Fitting a small helical binder to an ArsR family regulator

The site on this target, a bacterial ArsR family transcriptional regulator, poses a problem of mixed chemistry. Aromatic and aliphatic side chains lie among charged ones, so a binder has to cover greasy surface while leaving the polar groups with partners or water.

Target sequence: MRDLVNVFKALADSMRLRILKMLEKKRMCVCELTAVLKIKQSSVSHHLKILKDAGLVNDVRDGLWIDYELAREKYNDYAPGLLKELNSWLKDDAKIVKDIKMAKKVDRKDICNS

The starting design is a 63-residue minibinder, two helices joined by a loop: MSKEEEWEIELILRAAKIFAKKIVKKAIKDDGNKLSEEELEEFMREFKELMAELYEEKKEKES

Structure prediction before any mutation:
């Protein structure tokens, strides 16, 4: 029950929802997410920590980069099922459609420095 | 995992999908919006009420 409360809290924010919908399409690092969302990178990092602590995303190392992806782990009994449902929600939302289009265009090599 | 634990998780998830949809719809409505702590507590109360009803339905079937 406590784990589920954390999932509900994590879903209760528009920026975190936008992050989740972009990550449905591809792995993204903090810099790429920041470029699309146009908020402070520290705020994006904070959102990602909340999502990770709720079991909704995992980090993945890709060389010197840390990417994020939707969680597949069974350690949280509820997050995978809710992510599956989320996949069918918000498809026609104007902000989400724009975010996904922008996410496909960003490339860490062009816009991010290590 | 026991059969009872799987059944309980499935029951909880069924209710959770309904309430997550409500939360998501409200949160996305305005840019930068998030549910207040009061709103989340209200949703959690409604969620617990639904869970109690679903558990009672299950018990009646097993009786």
């Amino acid at each position: 029950m406590r784990d589920l409360v954390n999932v509900f809290k994590a879903l209760a924010d528009s920026m975190r929802l936008r992050i989740l919908k972009m990550l449905e399409k591809k792995r993204m690092c903090v810099c790429e997410l920041t470029a699309v969302l146009k908020i402070k990178q520290s705020s994006v990092s904070h959102h990602l920590k909340i999502l990770k602590d709720a079991g909704l995303v995992n980090d993945v190392r890709d060389g010197l980069w840390i990417d994020y992806e939707l969680a597949r782990e069974k350690y949280n009994d509820y997050a995978p099922g809710l992510l599956k449902e989320l996949n069918s929600w918000l498809k026609d939302d104007a902000k989400i459609v724009k975010d996904i289009k922008m996410a496909k265009k960003v490339d860490r090599k062009d816009i991010c420095n290590s | 995992m026991s059969k009872e634990e799987e059944w309980e998780i499935e029951l909880i998830l069924r209710a959770a999908k309904i309430f997550a949809k409500k939360i998501v719809k409200k949160a996305i409505k305005d840019d930068g919006n998030k549910l207040s702590e009061e709103e989340l507590e209200e949703f959690m109360r409604e969620f617990k009420e639904l869970m109690a009803e679903l558990y009672e339905e299950k018990k009646e079937k097993e009786s």

All structures and outcomes here are predictions from a model, and none has been checked in the lab. Each round makes swaps in the binder and compares the variant with the working design, the best one so far.

Round 1. What do A16W in the first helix and D30S in the loop do?

Result: The predicted effect is negative. A16 sits against target L4 and F8. Tryptophan keeps F8 and reaches L11, L82, E85 and W89, but the binder's loop loses a backbone hydrogen bond to target S14, and S30 holds no steady contact. The big ring may disturb the fit.

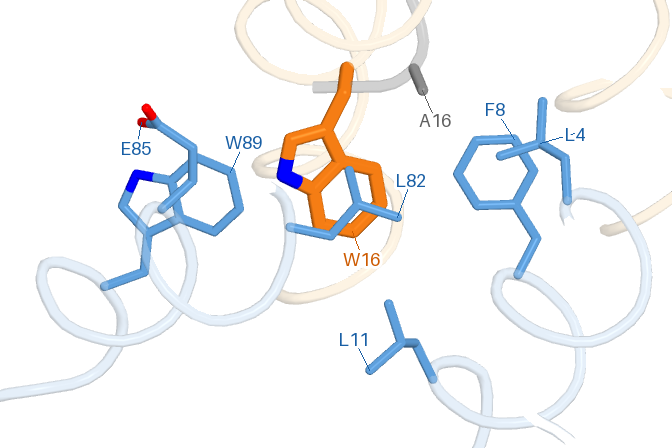
A16W near target F8, L82 and W89, with the old side chain gray, the new one orange and target residues blue. Each close-up shows one of several predicted models, with close polar atoms joined by dashes; the discussion ignores those that don't recur across predictions.

Round 2. How about I28M, late in the first helix, with N33G in the loop?

Result: The pair is predicted to boost binding and enters the working design. Methionine keeps isoleucine's contacts with target S14, L17 and L90 and adds I96, though a backbone hydrogen bond to target K95 goes. G33 retains the hydrogen bonds to S14. Flexible reach and an easier turn could each help.

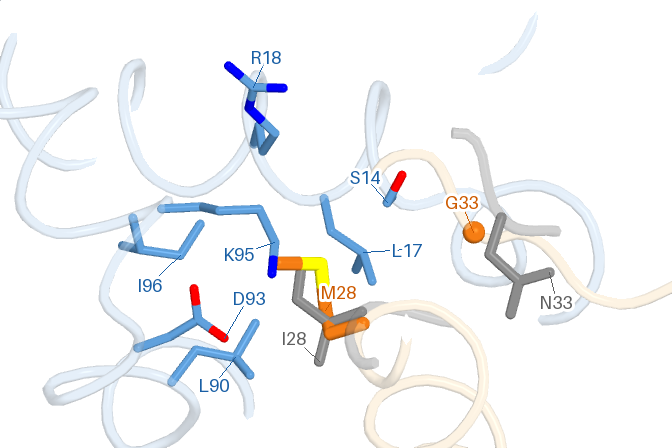
I28M and N33G with target S14, L17, L90 and I96.

Round 3. What follows from L13Q, K17I and, in the second helix, M44L?

Result: Predicted binding holds level. Q13 trades packing on target G81 and L82 for a hydrogen bond to the D77 backbone. I17 gives up the salt bridge with target E85 but lies against L82, E85 and W89. L44 covers target V5 and F8 as methionine does.

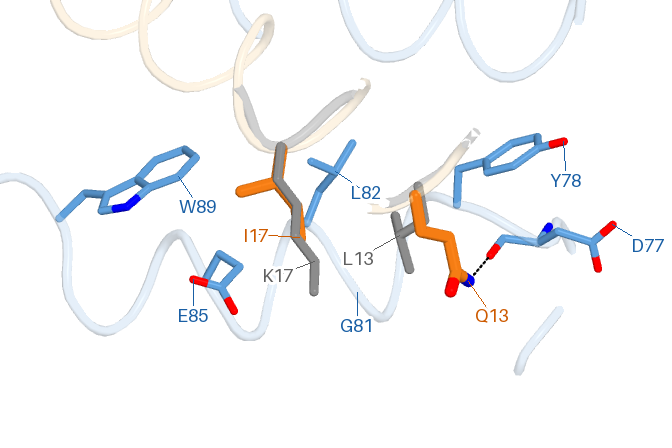
K17I and L13Q with target D77, L82, E85 and W89.

Round 4. Where do I23L, K34R and L40Q lead?

Result: They are predicted to diminish binding. L23 still meets target F8, L11 and A12. R34 gains a salt bridge with target D13 but approaches the like charge of target R16. Polar Q40 shifts from target K9 to A12, while the binder's F19 and L35 lose packing.

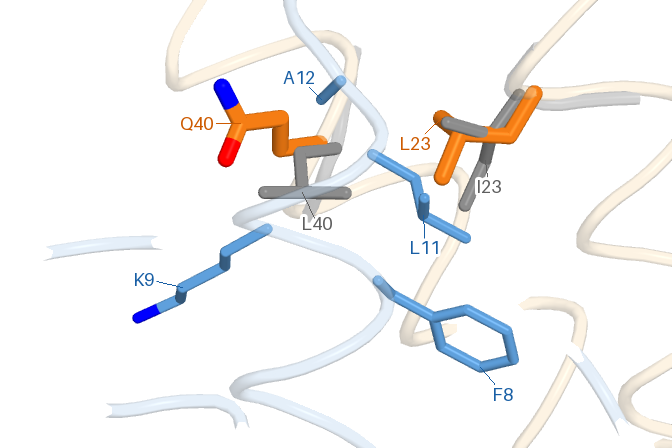
I23L and L40Q with target F8, K9, L11 and A12.

Round 5. What happens with I9L, V24L and A27H, all in the first helix?

Result: The predicted effect is strongly negative, and the model cannot place the binder reliably. In the working design, V24 nestles against target L17, W89 and L90, and A27 against A12 and D13. Crowding at either spot is a plausible cause.

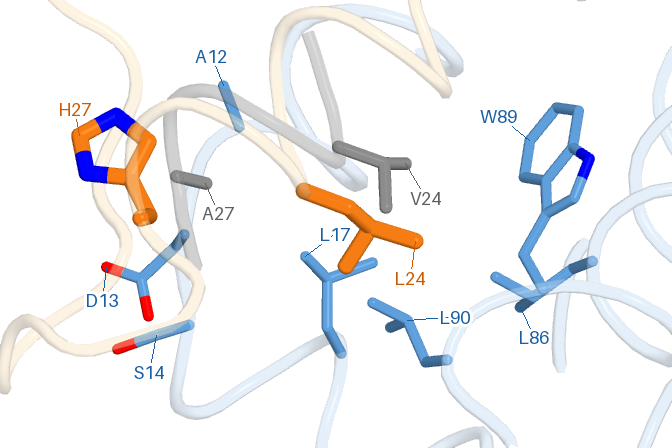
V24L and A27H laid onto the earlier design's pose, near target A12, D13, L17, W89 and L90.

Round 6. And I9L paired with L40M?

Result: The predicted effect is neutral. L9 adds target Y78 to its D77 contact, and M40 spreads from target K9 to F8 and A12. Touching more residues is evidently not enough.

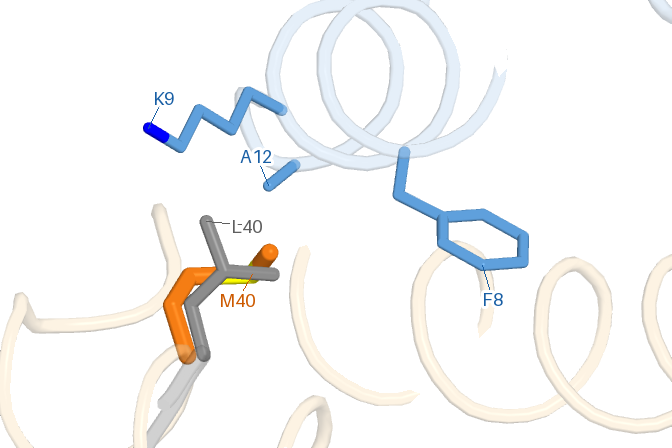
L40M with target F8, K9 and A12.

Round 7. What comes of K21F, K34D and L40E?

Result: Binding is predicted to diminish. F21 rests on target W89 as lysine does, but D34 puts a negative charge beside target D13, and E40 loses its hold on K9. The binder's G33 and L35 lose their hydrogen bonds to the target, possibly because repulsion displaces the loop.

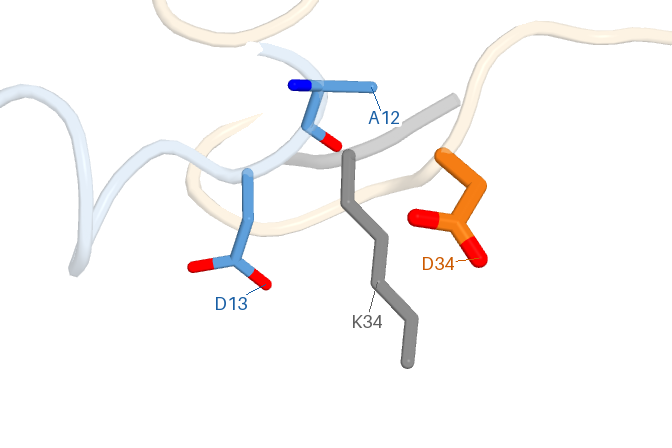
K34D with target A12 and D13.

Round 8. How do K17Y, K21R and V24W fare?

Result: They are predicted to diminish binding sharply, leaving no trustworthy pose. All sit near target E85 or W89 in the working design. Both variants that enlarge V24 lose the pose, which suggests limited room there, though neither isolates that swap.

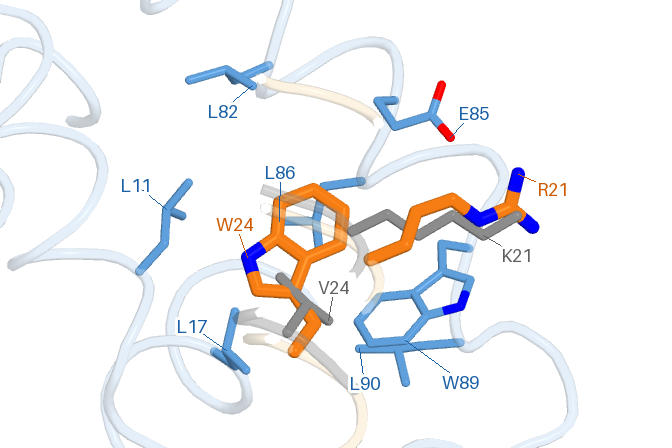
V24W and K21R with target L17, E85, W89 and L90.

Round 9. What about I9L with I12T?

Result: The prediction is essentially unchanged. L9 touches target D77 and Y78, and the smaller, more polar T12 still leans on Y78. Position 12 seems not to need isoleucine's full bulk.

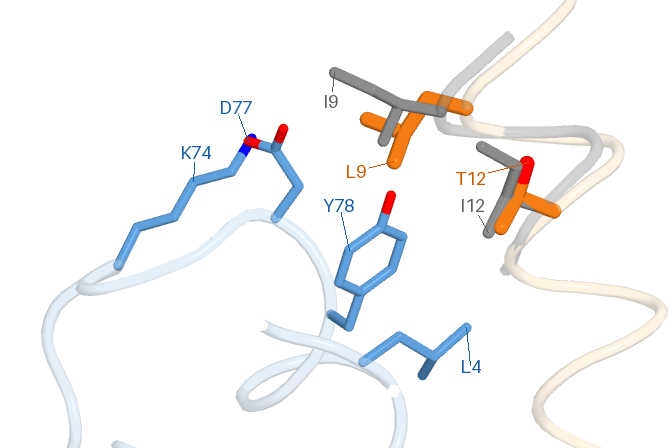
I9L and I12T with target D77 and Y78.

Round 10. What do I9R and the loop swap G32N bring?

Result: Predicted binding stays about the same. Arginine moves from target D77 to Y78 without forming a salt bridge. Glycine only grazes target S14, and N32 merely brushes S14, M15 and R18.

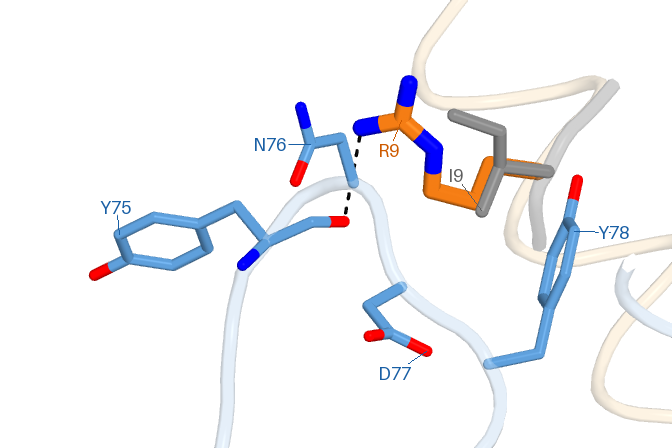
I9R with target D77 and Y78.

Round 11. How does the binder take I9P, A16R and K17R?

Result: The predicted effect is negative. P9 lets go of target D77, R16 exchanges target F8 for L82, and R17 touches target E85 without lysine's salt bridge. Proline may distort the helix, and a bulky charge probably suits alanine's greasy niche poorly.

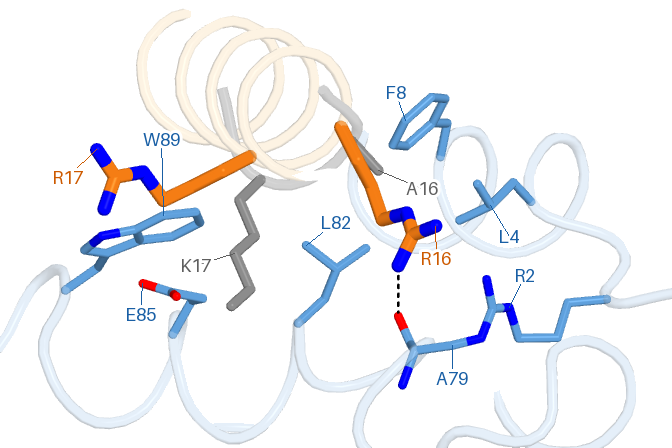
A16R and K17R with target L4, F8, L82 and E85.

Round 12. What is the effect of A27V, L35M and L40K?

Result: This set is predicted to diminish binding. V27 keeps target A12 and trades D13 for L17, while M35 preserves leucine's contacts with A12. K40 only skims target K9 and A12. Like the glutamine and glutamate variants, this hints that position 40 prefers a nonpolar chain.

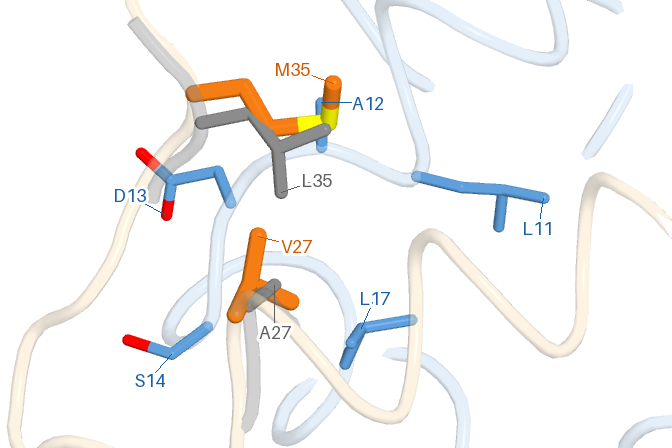
A27V and L35M with target A12, D13 and L17.

Round 13. What if I9L, K34Y and M44L come together?

Result: The model predicts no real change. L9 sits on target Y78 instead of D77, Y34 lies against target D13 as lysine does, and L44 keeps target V5 and F8. Position 34 apparently needs no positive charge.

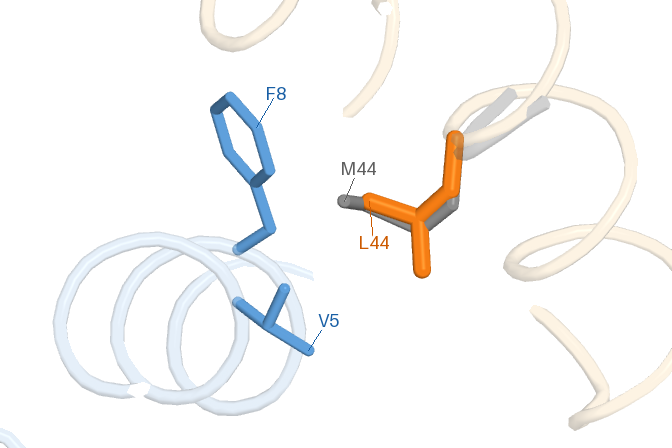
M44L with target V5 and F8.

Round 14. And F19Y, K21R and A27V?

Result: The predicted effect is negligible. Y19 stays on target F8, R21 stays on W89, and V27 again trades D13 for L17. Since A27V and K21R are tolerated here, their earlier companions become the likelier liabilities.

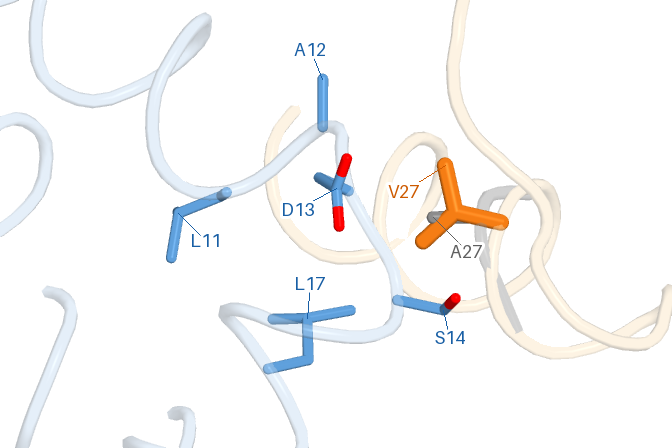
A27V with target A12, D13 and L17.

Round 15. What do A20W, L35A and M44L do?

Result: A large negative effect is predicted, and the binder shifts. A20 fits between target F8 and W89, whereas tryptophan meets W89 and L90. A35 keeps its backbone bond to target A12 but loses its packing, and L44 leaves target F8. The bulky ring probably levers the helix out of place.

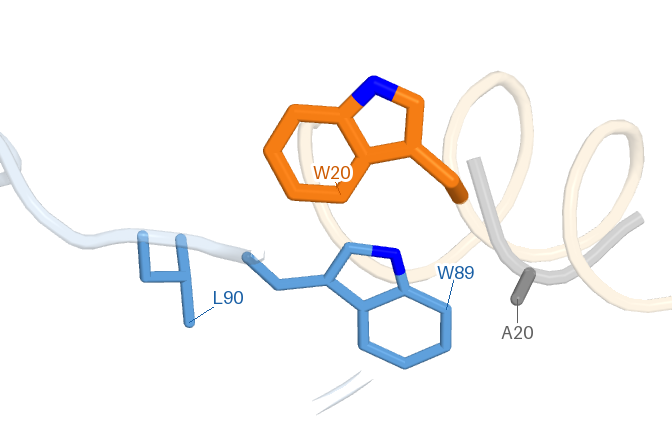
A20W with target W89 and L90, the old binder laid onto the new pose.

Round 16. Where do I12T, K17I and I18P take the first helix?

Result: The predicted effect is positive, and all three join the working design. T12 keeps target Y78, which the binder's I9 now also touches. I17 replaces the salt bridge with nonpolar packing on target E85 and W89. Position 18 has no steady contact before or after, and proline usually strains a helix, so the contacts do not fully explain the gain.

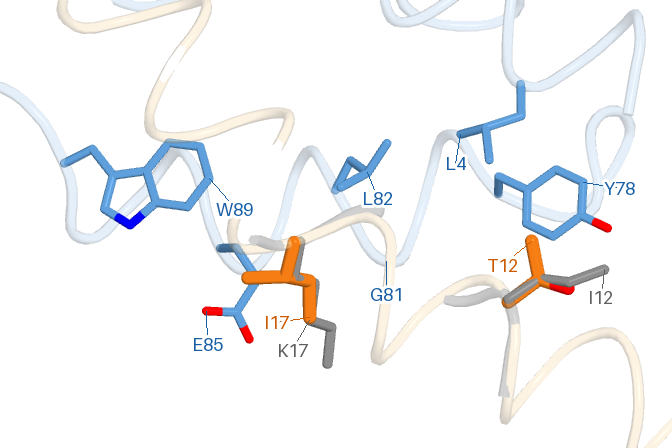
K17I and I12T with target Y78, E85 and W89.

Round 17. What happens with L13Q, L40M and M44L?

Result: The trio is predicted to boost binding and is carried forward. Q13 leaves target G81 and L82 to bond with the D77 backbone and rest on Y78, while the binder's A20 picks up L82. M40 keeps target K9 and trades A12 for F8, which L44 still covers. Each swap has appeared in a neutral round, so the benefit may depend on the combination.

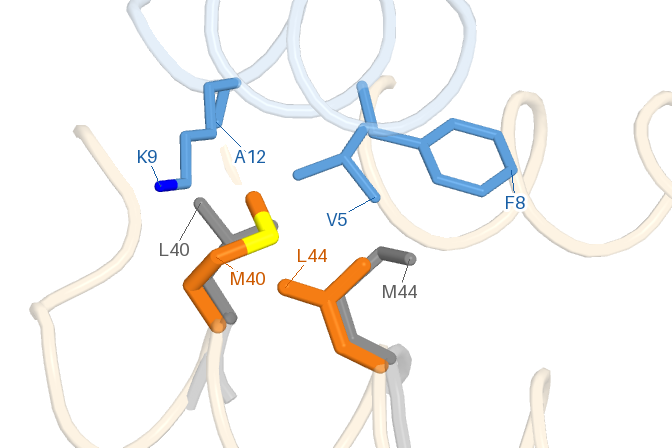
L40M and M44L with target V5, F8, K9 and A12.

Round 18. How about L11I, K26M and G32A?

Result: The predicted effect is negative. I11 newly touches target Y78, M26 stays off the interface, and A32 loses glycine's faint contacts. The binder's I9 and T12 lose their packing, and Q13 its hydrogen bond, suggesting that this end of the helix is reseated.

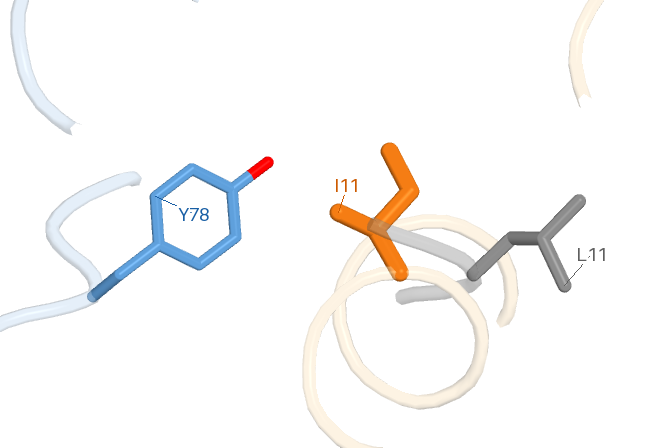
L11I with target Y78.

Round 19. What comes of T12M and Q13I?

Result: These swaps are predicted to diminish binding. M12 reaches beyond target Y78 to M1 and L4. I13 packs against target Y78 and G81 but cannot make glutamine's hydrogen bond to D77. The added nonpolar contact apparently does not compensate.

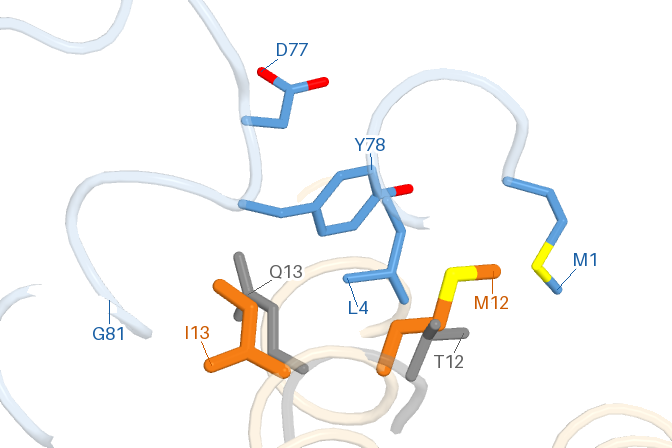
T12M and Q13I with target M1, L4, D77, Y78 and G81.

The best design is the one from round 17, carrying I12T, L13Q, K17I, I18P, I28M, N33G, L40M and M44L. Its modelled interface is confident, and its predicted binding is far better than at the start.

Final sequence: MSKEEEWEIELTQRAAIPFAKKIVKKAMKDDGGKLSEEEMEEFLREFKELMAELYEEKKEKES

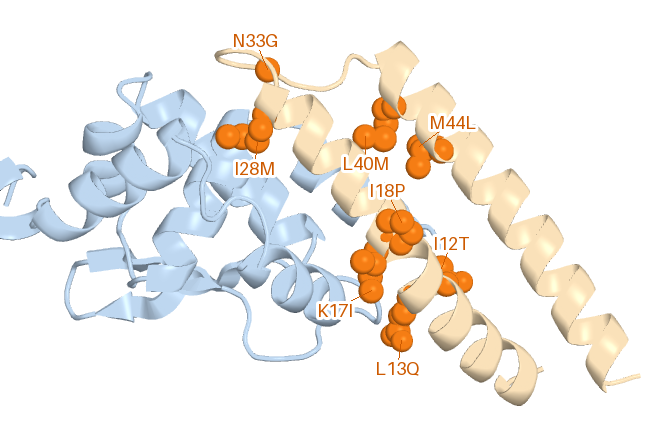
The final complex, target pale blue and binder pale orange, with side chains that differ from the start as orange spheres.

What does this target want? The predictions favor nonpolar cover for target F8, supplied by the binder's F19, I23, M40, L44 and F47, with small alanines at 16 and 20. On the patch formed by target L17, W89, L90 and I96, they favor the binder's I17, a compact V24 and a flexible M28. At the edges, they favor the binder's Q13 bonding to the target D77 backbone, D31 pairing with target K95, and a loop whose G33 and L35 hydrogen-bond to target S14 and A12.

Because the swaps come in groups, the warnings are inferences. The predictions argue against bulk at binder positions 16, 20 and 24, polar or charged side chains at 40, and an acid at 34 beside target D13.